The target is an alpha/beta fold hydrolase from Bacillaceae.

Target sequence: MTINNGTLQVPGANIHYQVRGSGPIILLVHGGGGDADKFHHVANHLANWYTVVTYDRRGHSRSNLANQIEDYRVETHSDDAHRLLAKITNKPAYVFGSSSGAVIGLDLCIRHPEQVHVMIPHEPILLQLLHGNELKQAEQFMEDLKENHRSEVIQLMSRLERD

Starting minibinder sequence: EIEFYYAMIADDLPNPTILQIFRKDDRIVAQAIDISGDEPRLTGRVEIPESDIAGYALFADEGRAFLAFLTPDGRLEVLPIDPDN

A model of the two together, with the target as the first chain:
Amino acid sequence: MTINNGTLQVPGANIHYQVRGSGPIILLVHGGGGDADKFHHVANHLANWYTVVTYDRRGHSRSNLANQIEDYRVETHSDDAHRLLAKITNKPAYVFGSSSGAVIGLDLCIRHPEQVHVMIPHEPILLQLLHGNELKQAEQFMEDLKENHRSEVIQLMSRLERD
Amino acid sequence: EIEFYYAMIADDLPNPTILQIFRKDDRIVAQAIDISGDEPRLTGRVEIPESDIAGYALFADEGRAFLAFLTPDGRLEVLPIDPDN
Repeated sequence: MTINNGTLQVPGANIHYQVRGSGPIILLVHGGGGDADKFHHVANHLANWYTVVTYDRRGHSRSNLANQIEDYRVETHSDDAHRLLAKITNKPAYVFGSSSGAVIGLDLCIRHPEQVHVMIPHEPILLQLLHGNELKQAEQFMEDLKENHRSEVIQLMSRLERD
Repeated sequence: EIEFYYAMIADDLPNPTILQIFRKDDRIVAQAIDISGDEPRLTGRVEIPESDIAGYALFADEGRAFLAFLTPDGRLEVLPIDPDN
């Protein structure tokens, strides 16, 4: 499996990202205290059917801040994801998020709906932030994944580390 | 009247902390409880009118705890559960 590494300069940070596989784009957004490597096994598995994009959020691991003091804003983190997706594709992407990564992904979906095909939050409580058609689409994506890749979906859930 | 909704142990906080969300009368309450000592200690609390909230989640990021919720008009709001003390 070839993993293509890159960096993206954004306001206030340099974002380290990785791309692997081919097919529809899926962006994986890590939670607090994590980095892209939390998704290493999940991303390798999904790369059999998707172009998988992982990255270190600003201030995590390899994504250095430009020595700015910033209040925490979800919008700042989702702007990074917006710019990363715009660099990689002009097509809507699947977005999967774990913990705070799911909140960031939802903000991305709300503010840039043209970039997001389906928003998939990892934790059950985070499904409360989806409703109507968005919830149906996320549930259908997970069900399709289970039916086609049952053991891989189980491994996806069991291999995510808690923050 | 109190109706419990959800609780979790929050990762990514300085101390072991429980985050809870429940309804009290017509208010949705989210609170953070430090459980590191002998007695639980309330470290943060926010209240939202039930009519202002269409969906919710609790999360922690960068050492702070938050309530995320949707407004009835579809906007995402994120409030720290531990505001000024």

All structures and outcomes here are computed, so each verdict comes from a prediction and not from an experiment.

## Mutant 1: positions 57 and 70

In the predictions, Ala57Arg + Leu70Ile appears to compromise binding. In the starting design, our first template, the binder's Ala57 lies against target Leu126 and Leu129, and its Leu70 also meets Leu129. The mutant cannot be placed reliably on the target. A long, charged arginine probably fits poorly among these leucines, although the isoleucine may share the blame.

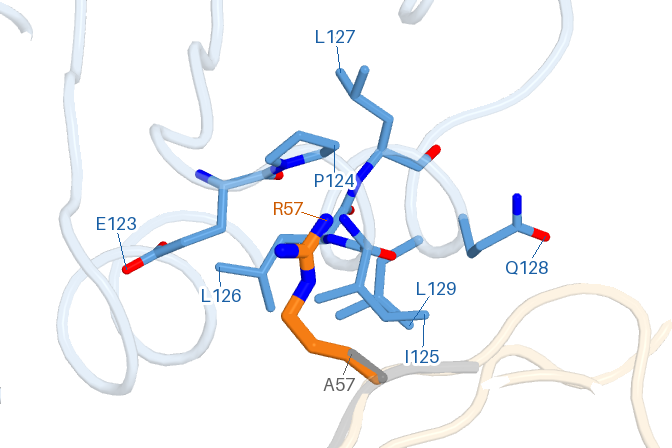
Ala57Arg laid onto the template's pose beside target Ile125, Leu126 and Leu129, with the old side chain gray, the new one orange and the target's residues blue. The close-ups each come from a single predicted structure, whose polar contacts are dashed; the discussion ignores those that don't recur across predictions.

## Mutant 2: position 76

With Leu76Phe, the binder is predicted to grip the target less well. Leu76, on strand 7 of the binder, rests against Leu106 and Asp107 of a target helix, and with phenylalanine the binding geometry becomes uncertain. Both side chains are hydrophobic, so the larger, more rigid ring is the likely problem.

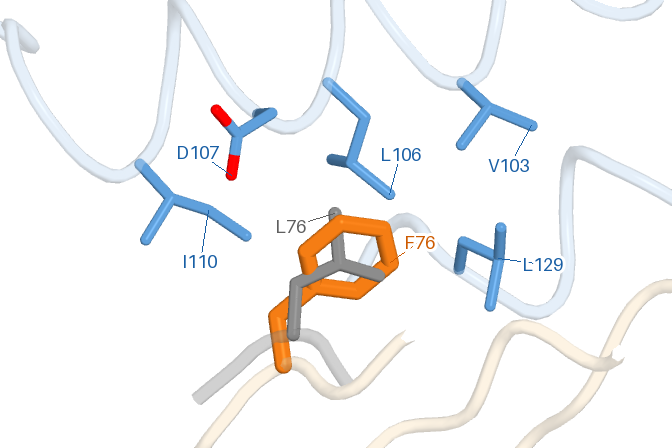
Leu76Phe with target Val103, Leu106, Asp107 and Ile110.

## Mutant 3: positions 56 and 59

The binder receives Tyr56Asn + Phe59Met, and the computed outcome is a decline in binding. Both positions lie on strand 5, where Tyr56 contacts target Ile125 and Gln128, and Phe59 covers target Ser100 and Val103. The mutant has no dependable pose. Removing both rings plausibly costs packing surface, but we cannot separate their contributions.

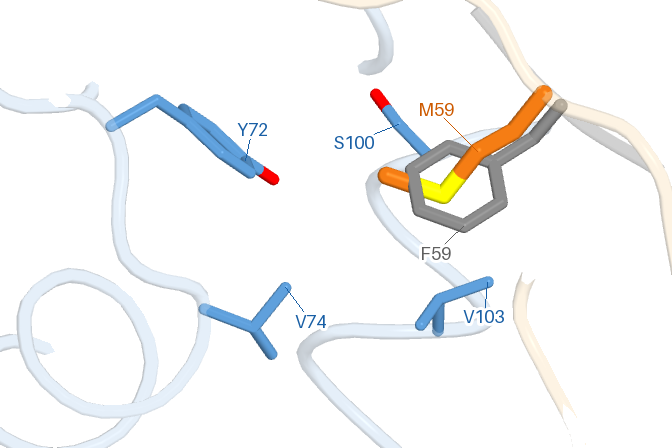
Phe59Met with target Tyr72, Val74, Ser100 and Val103.

## Mutant 4: positions 56 and 70

Tyr56Phe + Leu70Lys appears to boost predicted binding, and this mutant becomes the template. Where Leu70 only leaned on target Leu129, Lys70 hydrogen-bonds to that residue's backbone, lies along His131 and forms a salt bridge with Glu134. Meanwhile, the binder's Phe56 only grazes target Gln128 and Leu129, and its Ala57 loses touch with Leu126. The lysine's polar contacts are a plausible source of the gain, though neither substitution is tried alone.

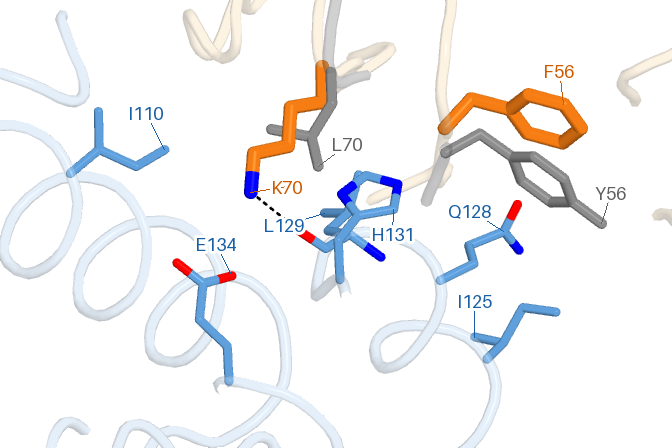
Tyr56Phe + Leu70Lys with target Gln128, Leu129, His131 and Glu134.

## Mutant 5: position 69

With Phe69Leu, the modelled grip on the target improves, and the substitution joins the template. Phe69, on strand 6, just brushes target Leu129, while the leucine makes no consistent contact. The contacts do not explain this gain.

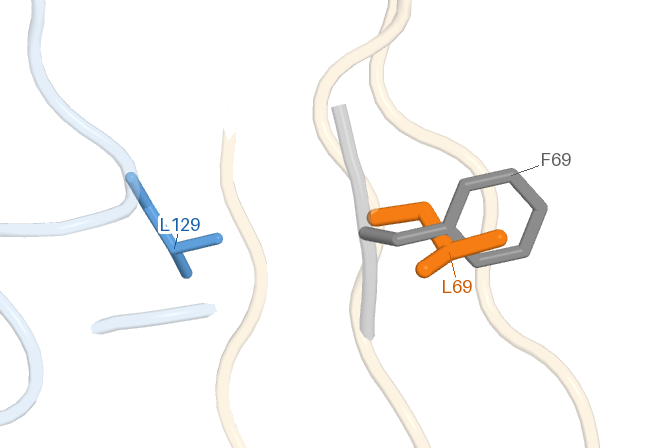
Phe69Leu with target Leu129.

## Mutant 6: position 12

The next substitution is Asp12Asn, and predicted binding is essentially unchanged. Asp12 sits in a binder loop against target Gly32, and the asparagine lightly touches Gly32 and Gly33. The negative charge seems dispensable here, but the template keeps its aspartate.

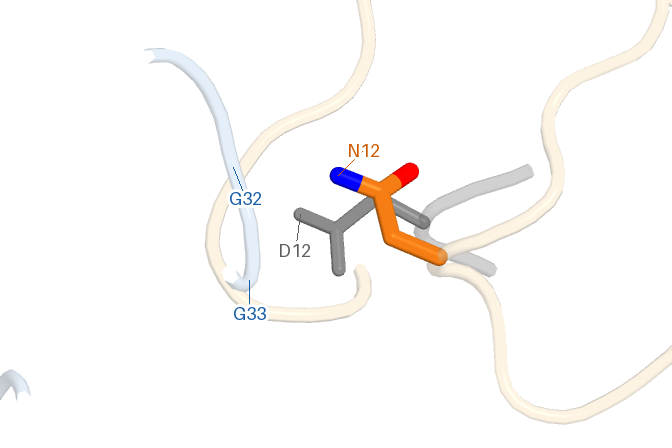
Asp12Asn with target Gly32 and Gly33.

## Mutant 7: position 59

By the computation, Phe59Leu severely compromises binding. The template's ring lies across target Ser100 and Val103, whereas the leucine mutant finds no convincing placement. This single substitution suggests that hydrophobicity is not enough and that the site needs a broad, flat side chain. Methionine, in mutant 3, lacks that shape too.

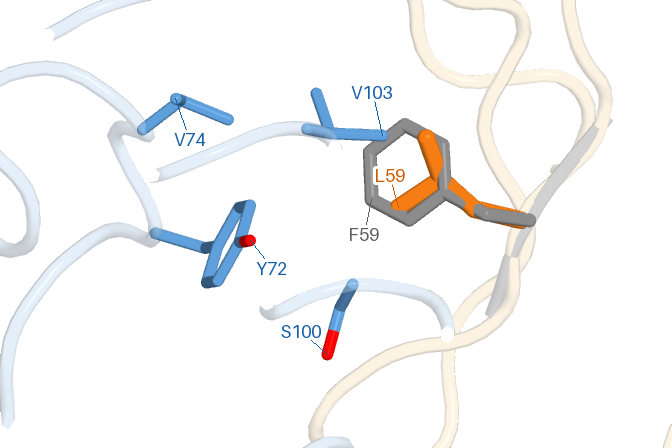
Phe59Leu laid onto the template's pose, with target Tyr72, Val74, Ser100 and Val103.

## Mutant 8: positions 11 and 64

With Asp11Asn + Arg64Phe, the binder is expected to hold the target far less well. The template's Asp11, in a loop, has no regular contact with the target, and Arg64, on strand 6, only skims target Tyr72. The mutant's pose is unreliable, and such sparse contacts do not account for so large a loss.

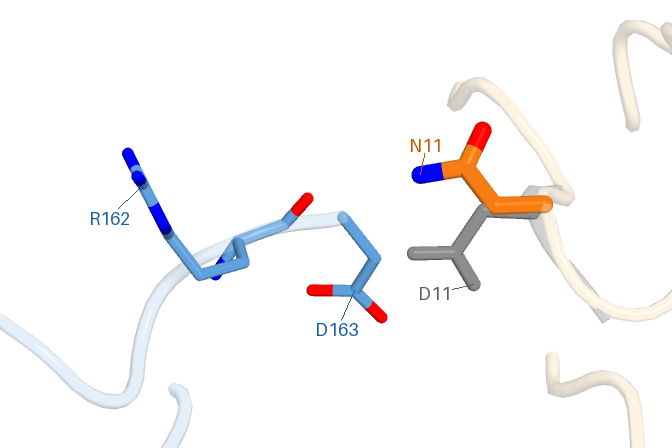
Asp11Asn laid onto the template's pose, with target Arg162 and Asp163.

## Mutant 9: positions 12 and 56

Introducing Asp12Ser + Phe56Gln brings a predicted decline in binding. Serine gives up the aspartate's contact with target Gly32. Phe56 rests on target Gln128 in the current template, but glutamine makes only glancing contact with Gln128 and Leu129. Looser packing at either position could explain the result.

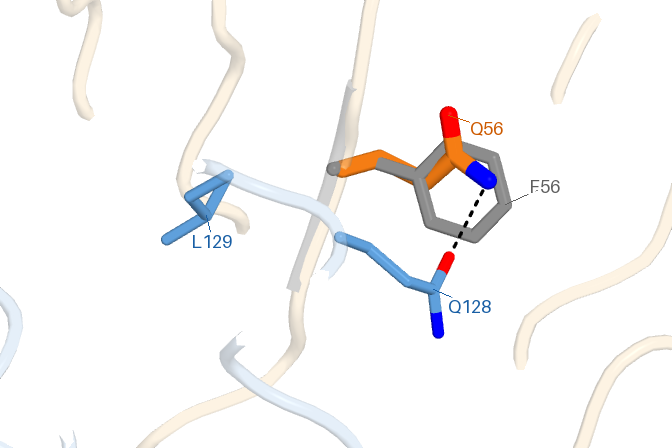
Phe56Gln with target Gln128 and Leu129.

## Mutant 10: positions 58 and 62

Leu58Lys + Glu62Met appears to weaken binding in the model. Binder position 58 has no lasting target contact with either side chain. Glu62, in a binder loop, lies against target Tyr72 and hydrogen-bonds to His77. Methionine touches Tyr72 and His60 but loses that bond. This may be the cost, although an indirect effect of Lys58 remains possible.

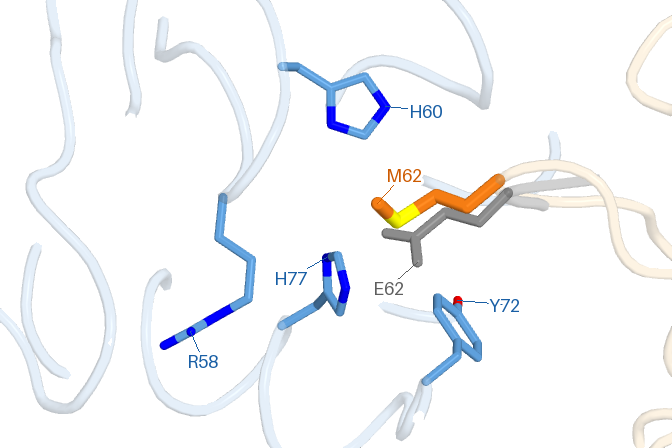
Glu62Met with target Arg58, His60, Tyr72 and His77.

## Mutant 11: position 62

With Glu62Pro, the predicted grip is again weaker than the template's. Proline meets target Gly32 but gives up both the Tyr72 contact and the His77 hydrogen bond, and it may also constrain the loop. Methionine and proline both lack the glutamate's carboxylate, which suggests that its bond to the histidine matters.

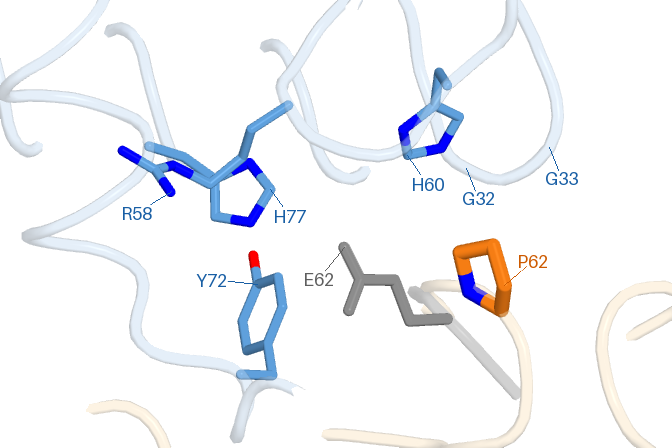
Glu62Pro with target Gly32, His60, Tyr72 and His77.

## Mutant 12: positions 56 and 59

The binder takes Phe56Tyr + Phe59Trp, and computed binding falls steeply. The template's phenylalanines meet target Gln128 (from position 56) and Ser100 and Val103 (from 59), but the mutant has no trustworthy pose. The starting design docks with Tyr56, so suspicion falls on the tryptophan, without proof. Position 59 may need the size of phenylalanine as well as its flatness.

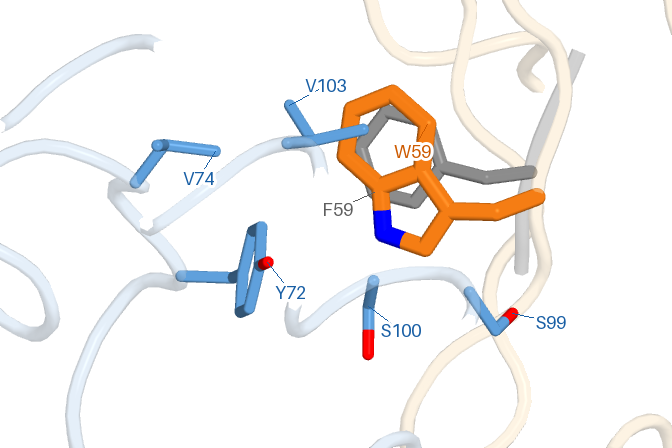
Phe59Trp laid onto the template's pose, with target Tyr72, Ser100 and Val103.

## Mutant 13: positions 12 and 61

In the predictions, Asp12Asn + Asp61Asn greatly compromises binding. Asp61, on strand 5, forms a salt bridge with target Arg57 and both touches and hydrogen-bonds to Tyr72 and Ser100. The mutant cannot be positioned with confidence. Since Asp12Asn, next to target Gly32, is neutral by itself in mutant 6, the loss points to Asp61Asn. Asparagine keeps the shape but drops the charge, so the salt bridge is probably central.

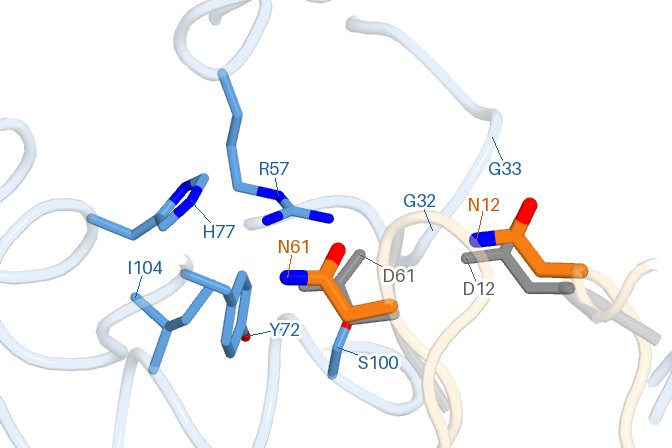
Asp12Asn + Asp61Asn laid onto the template's pose, with target Gly32, Arg57, Tyr72 and Ser100.

## Mutant 14: positions 11 and 78

With Asp11Arg + Val78Met, the modelled grip is much poorer. Unlike Asp11, the arginine reaches the target, just brushing Arg162 and Asp163. On strand 7, Met78 keeps the valine's contact with target Val74 and adds Val103. The added contacts do not explain the drop. Both this mutant and mutant 8 remove the binder's Asp11, which might be attracted to target Arg162 from a distance, but each carries a second substitution.

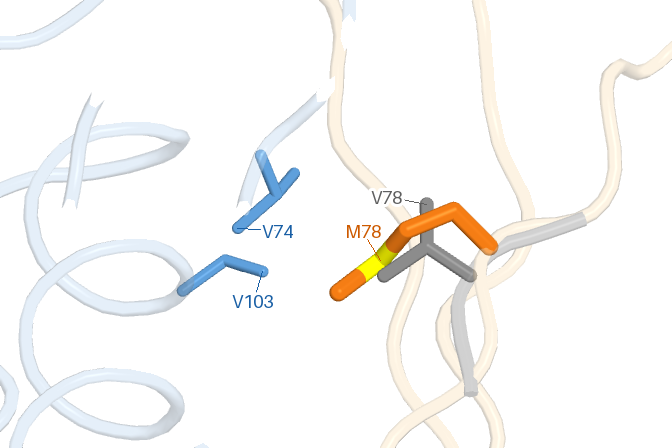
Val78Met with target Val74 and Val103.

## Mutant 15: positions 9 and 70

Now the binder receives Ile9Ala + Lys70Arg, and the outcome is a large predicted improvement that makes this the template. Position 9, on strand 1, has no steady target contact before or after. Arg70 retains the lysine's hydrogen bond to the target's Leu129 backbone, its His131 contact and its Glu134 salt bridge, and also lies against Ile110 and Leu129. The broad guanidinium group plausibly adds packing while keeping the charge, though Ala9 may help indirectly.

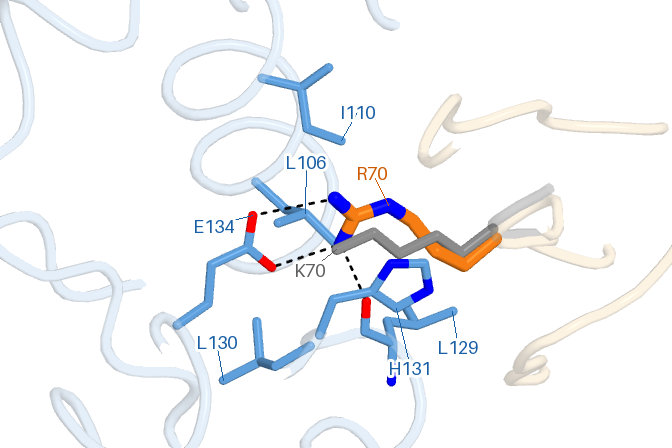
Lys70Arg with target Ile110, Leu129, His131 and Glu134.

## Mutant 16: positions 68 and 69

Ala68His + Leu69Gln appears to cut predicted binding sharply. On strand 6 of this template, Ala68 nestles against target Val103 and Leu129, and Leu69 grazes Leu129. The mutant has no reliable placement. Histidine may be too large and polar for the alanine's space, and glutamine could also unsettle the strand.

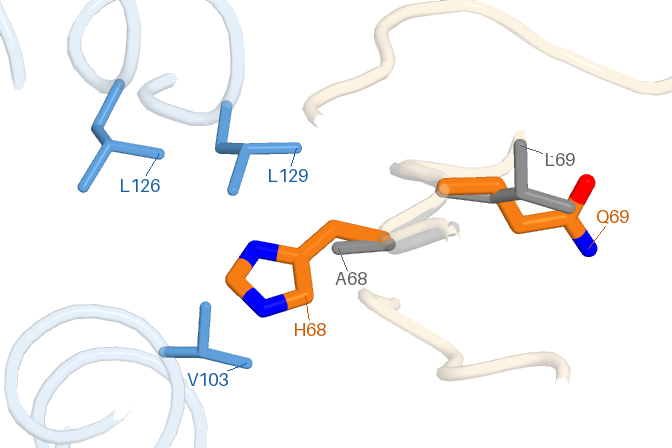
Ala68His + Leu69Gln laid onto the template's pose, with target Val103, Leu126 and Leu129.

## Mutant 17: positions 57 and 61

With Ala57Phe + Asp61Glu, the binder's computed hold on the target weakens. Phe57 extends the alanine's contact with target Leu129 to Ser99, Val103, Ile125 and Leu126. Glu61 keeps the salt bridge to target Arg57 and the Ser100 hydrogen bond, but loses the hydrogen bond to Tyr72.

Elsewhere, the binder's Phe59 gains contact with target Tyr72, while its Glu62 loses the bond to His77 and its Ala68 parts from Leu129. Either larger side chain may be nudging the binder out of position, so extra contact need not mean a better fit.

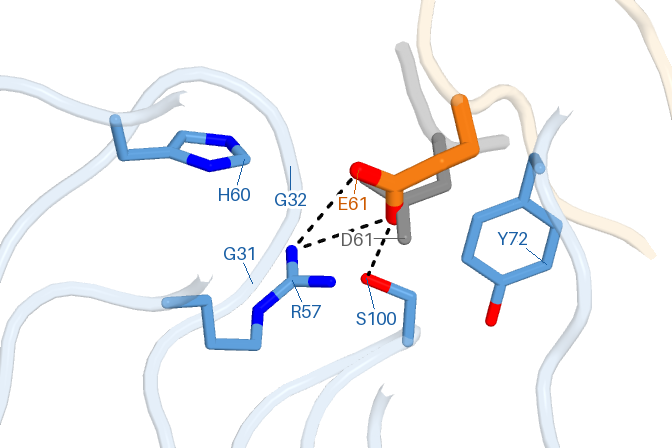
Asp61Glu with target Arg57, His60, Tyr72 and Ser100.

## Mutant 18: positions 60 and 68

The substitutions Ala60Glu + Ala68Gln bring a large decline in predicted binding. The template's Ala60, on strand 5, lightly touches target Ser99 and Ser100, and Ala68 fits against Val103 and Leu129. The mutant's pose is uncertain. As in mutant 16, a larger polar residue at 68 may crowd the interface, although a glutamate at 60 could do so too.

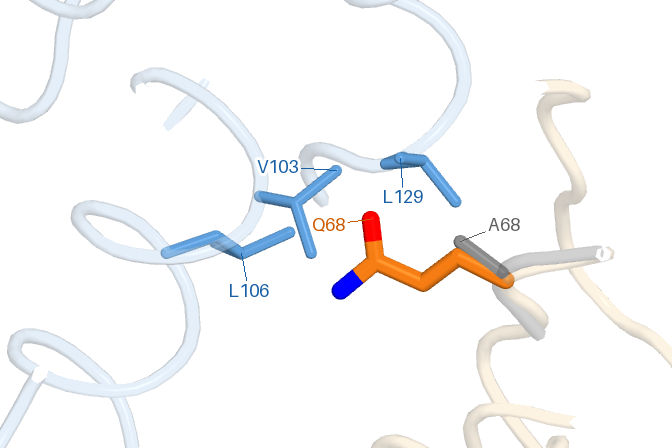
Ala68Gln with target Val103, Leu106 and Leu129.

## The design and its target

The best design is mutant 15, which carries Ile9Ala + Tyr56Phe + Phe69Leu + Leu70Arg relative to the start. It is predicted to bind far better than the starting design, with a confidently modelled interface.

Final sequence: EIEFYYAMAADDLPNPTILQIFRKDDRIVAQAIDISGDEPRLTGRVEIPESDIAGFALFADEGRAFLALRTPDGRLEVLPIDPDN

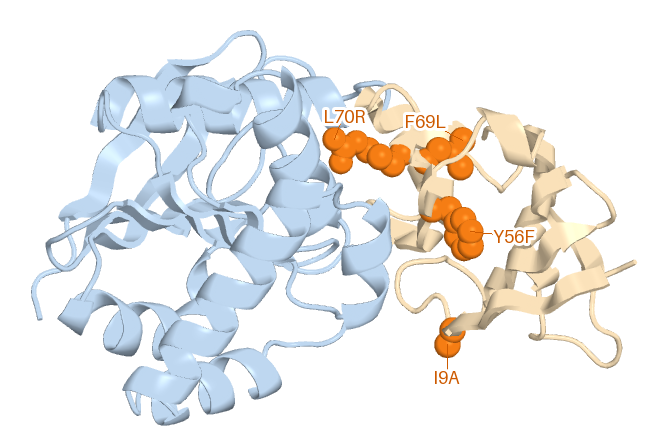
The whole final complex, with the target pale blue, the binder pale orange and the side chains that differ from the start as orange spheres.

The predictions favor a binder with charged anchors on either side of a closely fitted hydrophobic patch. On one side, Asp61 pairs with target Arg57 and hydrogen-bonds to Tyr72 and Ser100, while Glu62 bonds to His77. On the other, a long, positive side chain at 70, arginine in the best design, reaches target Glu134 and the Leu129 backbone.

For the patch, they favor phenylalanine at 59 over target Ser100 and Val103, and leucine at 76 against Leu106 and Asp107. Small residues seem to suit 57 and 68, next to target Leu129, though that evidence comes only from paired substitutions. The binder's Tyr6, Phe66 and Val78 complete the surface against target Ile125, Tyr72 and Val74, respectively.

The predictions argue against neutralizing Asp61, replacing Glu62 with a nonpolar residue, exchanging Phe59 for another hydrophobic side chain or putting a bulky ring at 76. More tentatively, they discourage enlarging Ala57, Ala60, Ala68 or Val78, placing a polar amide at 56, or removing Asp11.